# Fitting a nanobody to a DUF167 domain-containing protein

A phenylalanine near the end of a helix offers its ring to a nanobody (VHH) on the surface of the target, a DUF167 domain-containing protein. Around it lie a second phenylalanine, a glycine and several charged residues.

Target sequence: MKEVIKVIVKPNASKFAIKKKDNYYIVSVKSVAENGKANMELIRELRKFFGRRVRIIRGVKSRKKIIEIS

Starting nanobody: DVQLQESGGGLVQAGGSLRLSCAASGSISSLQPIGWWRQAPGKEREFVARIIFGSDIKLADSVKGRFTISIDSAENTLALQMNRLKPEDTAVYYCFAYRGDSYWGQGTQVTVSS

Numbering runs sequentially along each chain and follows no antibody scheme. That phenylalanine is target F49, met at the start by binder P33 in CDR1, I52 in CDR2 and Y98 in CDR3, one residue from each binding loop. Binder F96 lies against target F50 and G51, while binder R50 and D56 form salt bridges with target E3 and K20, respectively.

All structures and binding effects are computed rather than measured, with a model's score of the interface deciding each comparison. Each step makes one or more replacements in the running best, initially the starting nanobody.

## 1. K58Y + Y98F

Together, K58Y in CDR2 and Y98F in CDR3 are predicted to diminish binding. Binder K58 rests against target M1 and E3. Tyrosine keeps E3 and hydrogen bonds to the backbone of target K2, while binder A60 picks up M1. At position 98, the ring still meets target K48 and F49 without its hydroxyl. Losing a positive charge beside acidic E3 may be the cost, but neither replacement is tested alone. Both are dropped.

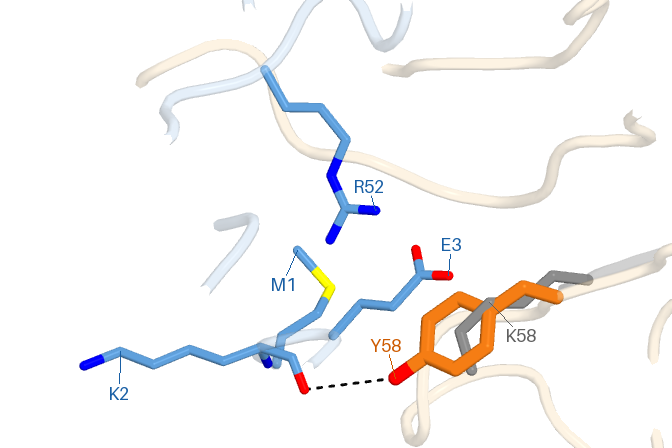
K58Y, with the old side chain in gray, the new one in orange and target M1, K2, E3 and R52 in blue. Dashes in these pictures mark polar contacts in a single prediction; the text goes by what most predictions agree on, which may be fewer bonds.

## 2. F53Y

F53Y in CDR2 leaves predicted binding about the same. Either ring lies against target K20, and the tyrosine adds a hydrogen bond to the backbone of target I18. That bond may only repay the cost of taking a hydroxyl out of water. The running best keeps F53.

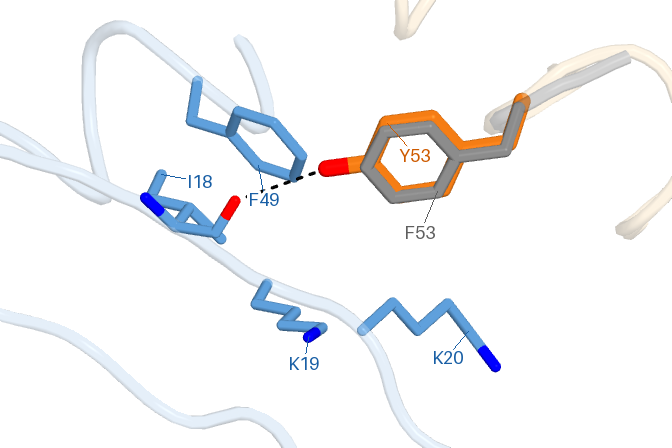
F53Y beside target I18, K19, K20 and F49.

## 3. D101L

The CDR3 replacement D101L is inferior by the score. Aspartate and leucine both only graze target K48, so direct contacts do not explain the loss. The aspartate may offer a longer-range attraction to that lysine, which leucine cannot supply. D101 stays.

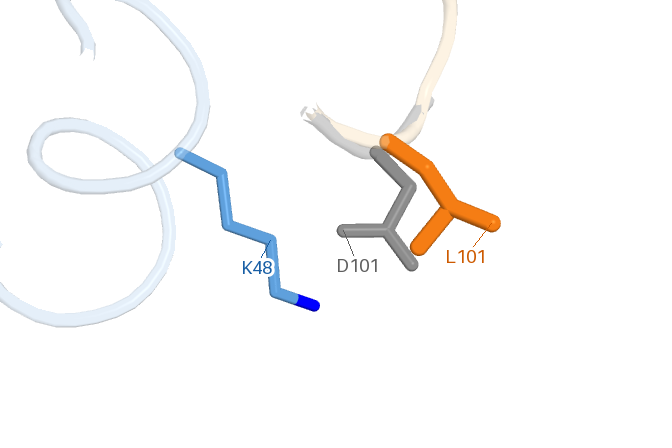
D101L near target K48.

## 4. I34V

I34V in CDR1 is predicted to boost binding. Neither residue makes lasting contact with the target, so the interface offers no direct explanation. Valine is one carbon smaller and might let the loop settle differently. The variant becomes the running best.

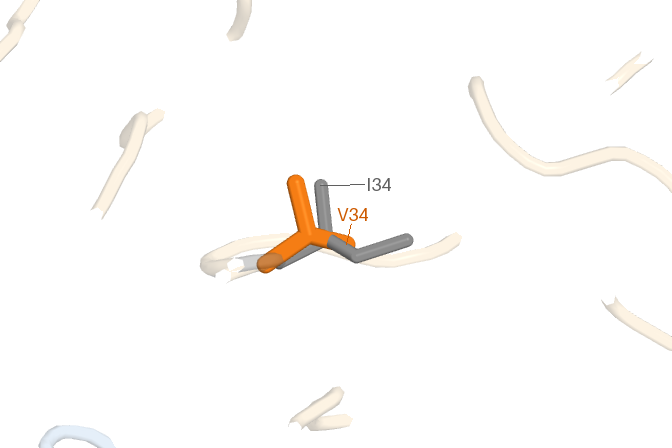
I34V, with no target residue close enough to be drawn.

## 5. I52L + S102T

Combining I52L in CDR2 with S102T in CDR3 gives a design that is far inferior by the score. In the running best, binder I52 touches target F49 and F50, and binder S102 hydrogen bonds to the backbone of target K48. The variant cannot be placed reliably on the target, so its contacts are unknown. Moving a branch point or adding a methyl group could spoil a close fit, and either replacement might be responsible. Neither is kept.

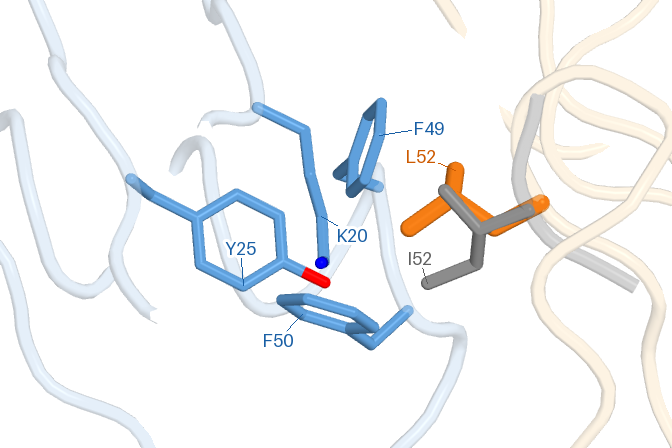
I52L among target K20, Y25, F49 and F50.

## 6. F53L + S102A

With F53L + S102A, the score is essentially unchanged. Leucine preserves the CDR2 contact with target K20. Alanine in CDR3 still touches target K48 but gives up the backbone hydrogen bond, and binder I52 loses target F50. Unless the two effects cancel, neither the ring at 53 nor the hydroxyl at 102 seems essential. The running best stays as it is.

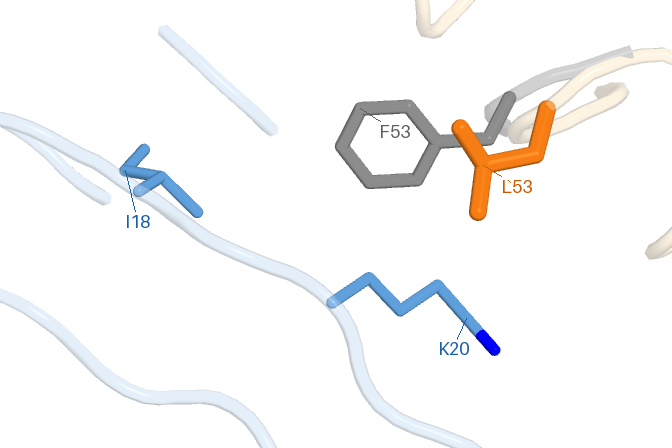
F53L beside target I18 and K20.

## 7. F96L

F96L in CDR3 is predicted to diminish binding sharply. The phenylalanine covers target F50 and G51, whereas the leucine variant yields no trustworthy arrangement of the complex. Because glycine has no side chain, it leaves backbone exposed, and a flat ring plausibly covers that surface better than branched leucine. F96 is retained.

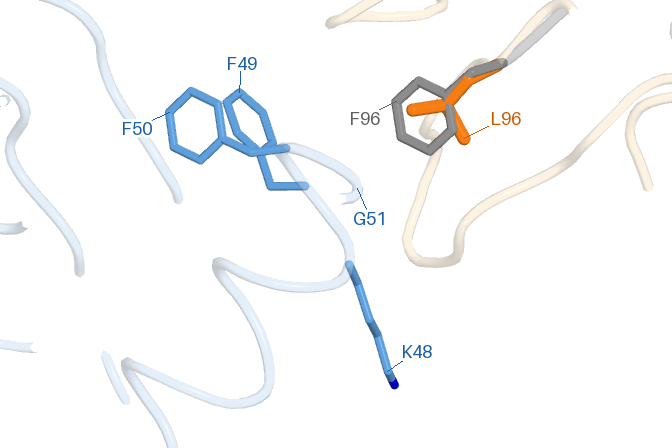
F96L with target K48, F49, F50 and G51.

## 8. F96L + Y98I

The CDR3 pair F96L + Y98I is far inferior by the score. The two original rings span target K48 through G51, and without them the binder's placement is uncertain. Since F96L alone already causes a large loss, this step says little about Y98I. Both are discarded.

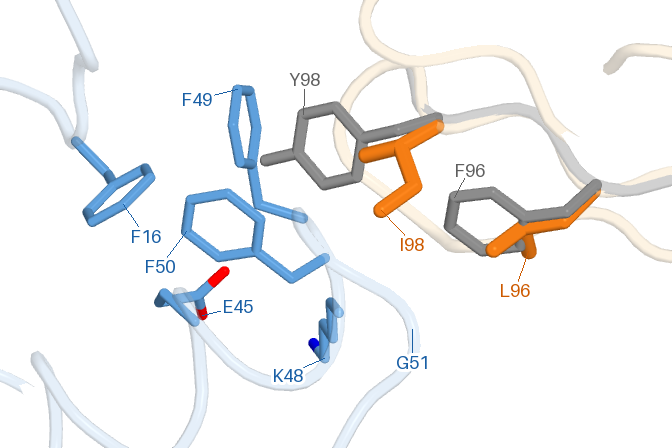
F96L + Y98I laid onto the earlier design's pose, with target F16, E45, K48, F49, F50 and G51.

## 9. P33L + L59F

P33L in CDR1 and L59F in CDR2 are together predicted to boost binding. Where proline meets only target F49, leucine reaches both F49 and F50, and binder F96 gains a contact with F49 too. Position 59 just brushes target M1 before and after. Fuller hydrophobic coverage of the two target rings is a plausible reason for the gain, although the step does not separate the replacements. Both join I34V in the running best.

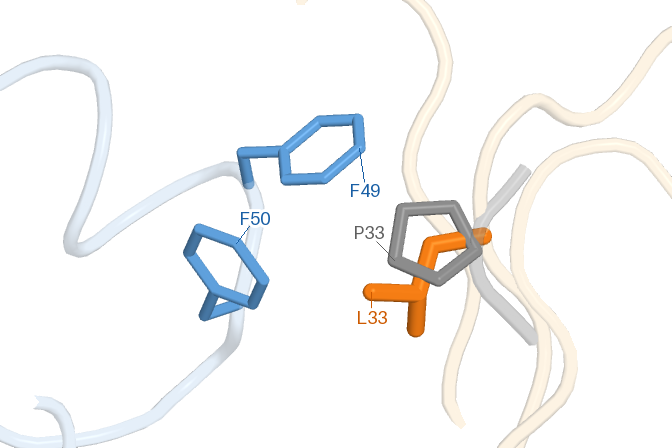
P33L next to target F49 and F50.

## 10. F59I + F96I

By the score, F59I + F96I is inferior to the running best. Position 59 in CDR2 stays at the fringe of target M1. In CDR3, isoleucine holds none of the ring's contacts with target F49, F50 and G51, and binder S102 loses its hydrogen bond to target K48. This fits a preference for a ring at 96, though F59I may contribute. The pair is dropped.

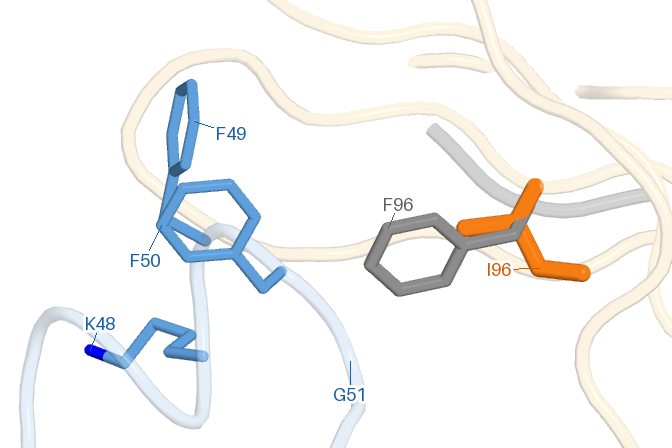
F96I with target K48, F49, F50 and G51.

## 11. S102R

S102R in CDR3 is predicted to diminish binding. Arginine lies against target K48 but lacks the serine's hydrogen bond to its backbone. Alanine also gives up that bond in step 6 with no net penalty, so added bulk or a positive charge beside lysine seems the likelier cause. S102 stays.

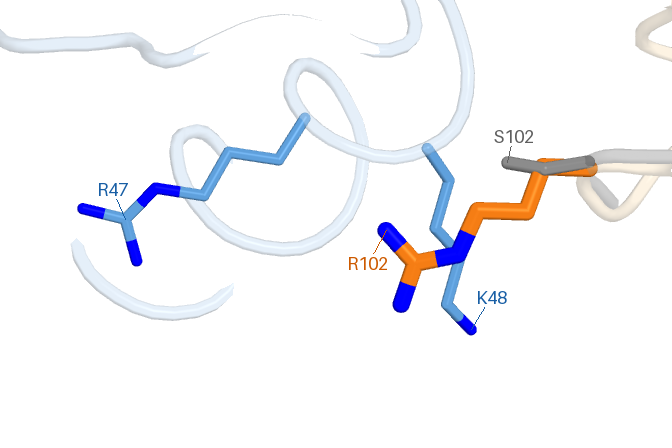
S102R near target R47 and K48.

## 12. F53W + Y98V

A design carrying F53W in CDR2 and Y98V in CDR3 is far inferior by the score. Beforehand, binder F53 meets target K20, and binder Y98 meets target K48 and F49. Afterward, the model finds no dependable way to seat the binder. Position 53 appears to tolerate tyrosine and leucine, which casts suspicion on the short valine at 98, but tryptophan could also be too large. Neither is carried forward.

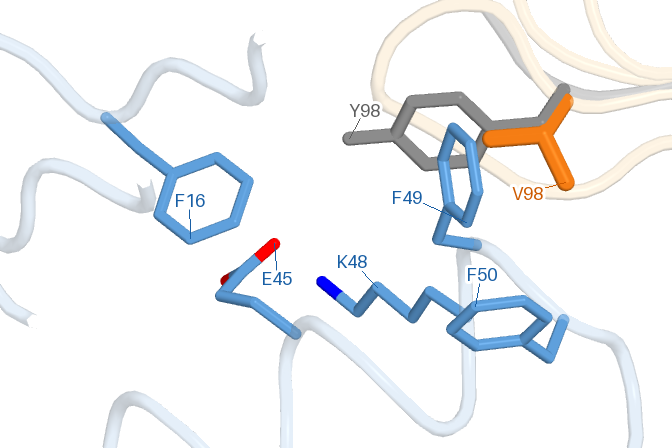
Y98V laid onto the earlier design's pose, with target F16, E45, K48, F49 and F50.

## 13. F96L

F96L, now made alongside L33 and F59, is again predicted to diminish binding, though less severely than in step 7. The ring contacts target F49, F50 and G51, while leucine merely skims the last two. Binder Q32 gains contact with target F49, but binder S102 loses its hydrogen bond. The replacements from step 9 may cushion the loss without making the ring dispensable. F96 remains.

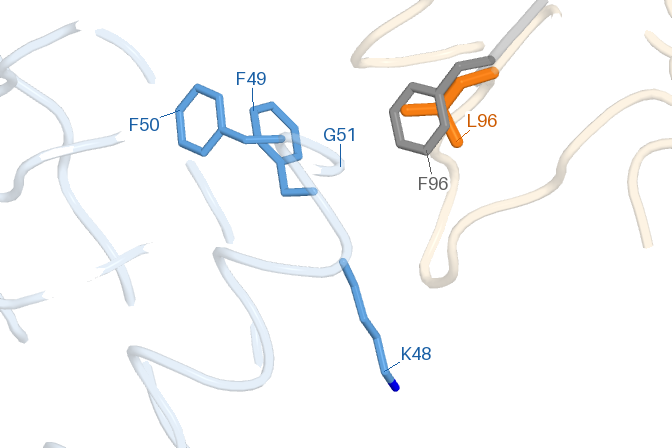
F96L beside target K48, F49, F50 and G51.

## 14. L33S + F96Y

L33S in CDR1 with F96Y in CDR3 is inferior by the score. Serine still touches target F49 and hydrogen bonds to its backbone, but lets go of F50. Tyrosine keeps target F50 and G51, loses F49, and hydrogen bonds to the backbone at K48 and G51. Elsewhere, binder F53 gains target I18 and F49, binder D101 forms a salt bridge with target K48, and binder S102 loses its hydrogen bond.

The new polar bonds may fail to repay the water they displace and the hydrophobic coverage given up. A longer list of contacts need not mean a better design, and this pair is set aside.

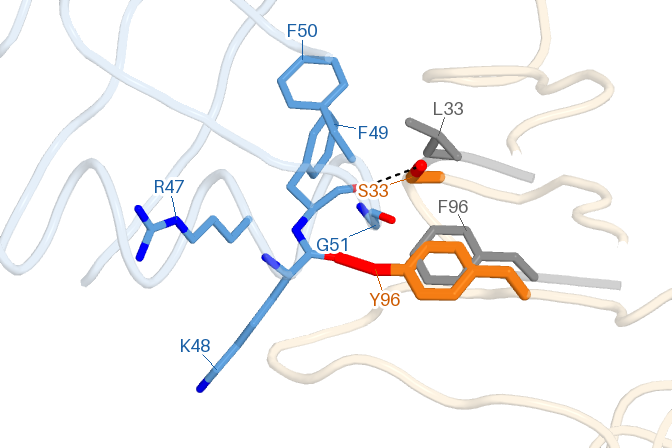
L33S + F96Y with target R47, K48, F49, F50 and G51.

## 15. Q32I

In CDR1, Q32I is predicted to diminish binding. Glutamine lightly brushes target I18 and F49, and isoleucine settles more firmly against F49. However, binder F47 loses target M1, binder I52 loses target F50, and binder F96 loses target F49. The local gain may shift the binder at the expense of its wider fit. Q32 is kept.

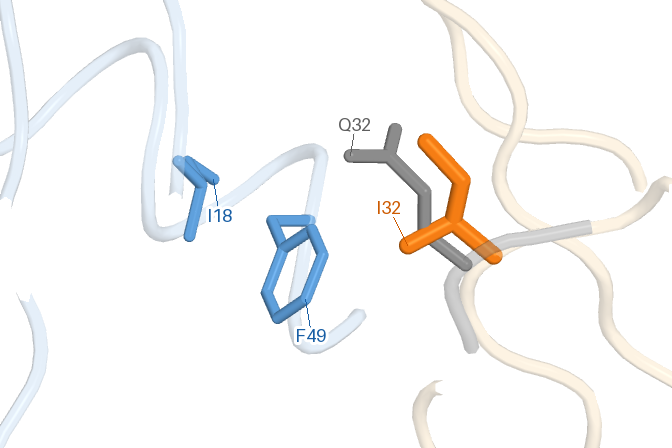
Q32I beside target I18 and F49.

## 16. L33D + D101W

L33D + D101W is predicted to diminish binding greatly. In the running best, L33 in CDR1 covers target F49 and F50, and D101 in CDR3 sits at the edge of target K48. The variant's placement is too uncertain to read contacts from. A carboxylate against two nonpolar rings is probably costly, and step 3 suggests that removing D101 may hurt as well. Both replacements are rejected.

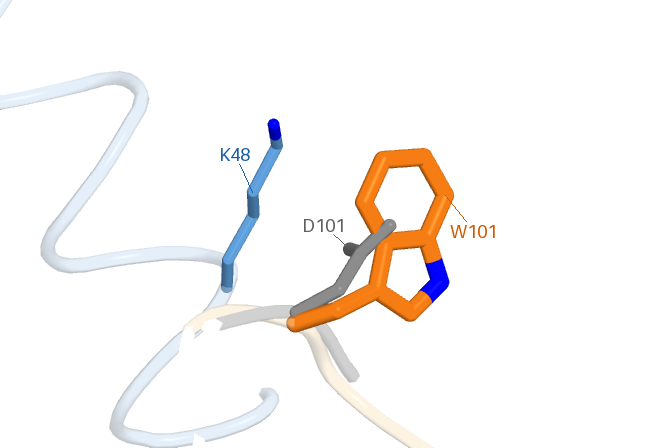
D101W laid onto the earlier design's pose, near target K48.

## The final design

The overall best carries P33L + I34V + L59F. It is far superior to the start by the score, and its interface is modelled with confidence.

Final sequence: DVQLQESGGGLVQAGGSLRLSCAASGSISSLQLVGWWRQAPGKEREFVARIIFGSDIKFADSVKGRFTISIDSAENTLALQMNRLKPEDTAVYYCFAYRGDSYWGQGTQVTVSS

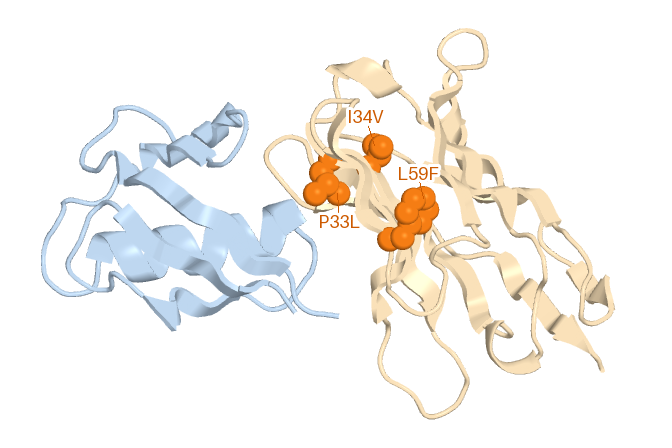
The whole final complex, with the target in pale blue, the binder in pale orange and the side chains of P33L, I34V and L59F as orange spheres.

## What this target wants from a binder

The predictions favor hydrophobic coverage of the target's helix end, from K48 through F49 and F50 to G51. Binder L33 and I52 supply aliphatic side chains against both phenylalanines, and binder F96 and Y98 supply rings. The evidence is clearest for phenylalanine at 96, since positions 33, 52 and 98 change only in pairs. Valine is favored over isoleucine at 34 despite having no lasting target contact, while the separate value of F59 is unknown.

Around this core, the final model pairs opposite charges: binder R50 with target E3, binder D56 with target K20, and binder E44 with target R53. In the binder's framework, W37 lies over target F50, G51 and R52 and hydrogen bonds to the G51 backbone, and F47 meets target M1 and R52. No step tests these five binder positions. Binder position 53 appears to accept phenylalanine, tyrosine or leucine against target K20, and position 102 seems to suit serine or alanine.

The predictions argue against branched aliphatic residues at binder position 96, isoleucine at 32, leucine at 101 and arginine at 102. Less directly, they disfavor polar or charged residues at 33 and the loss of the ring at 98. Overall, they favor keeping the target's two phenylalanines well covered over adding hydrogen bonds around them.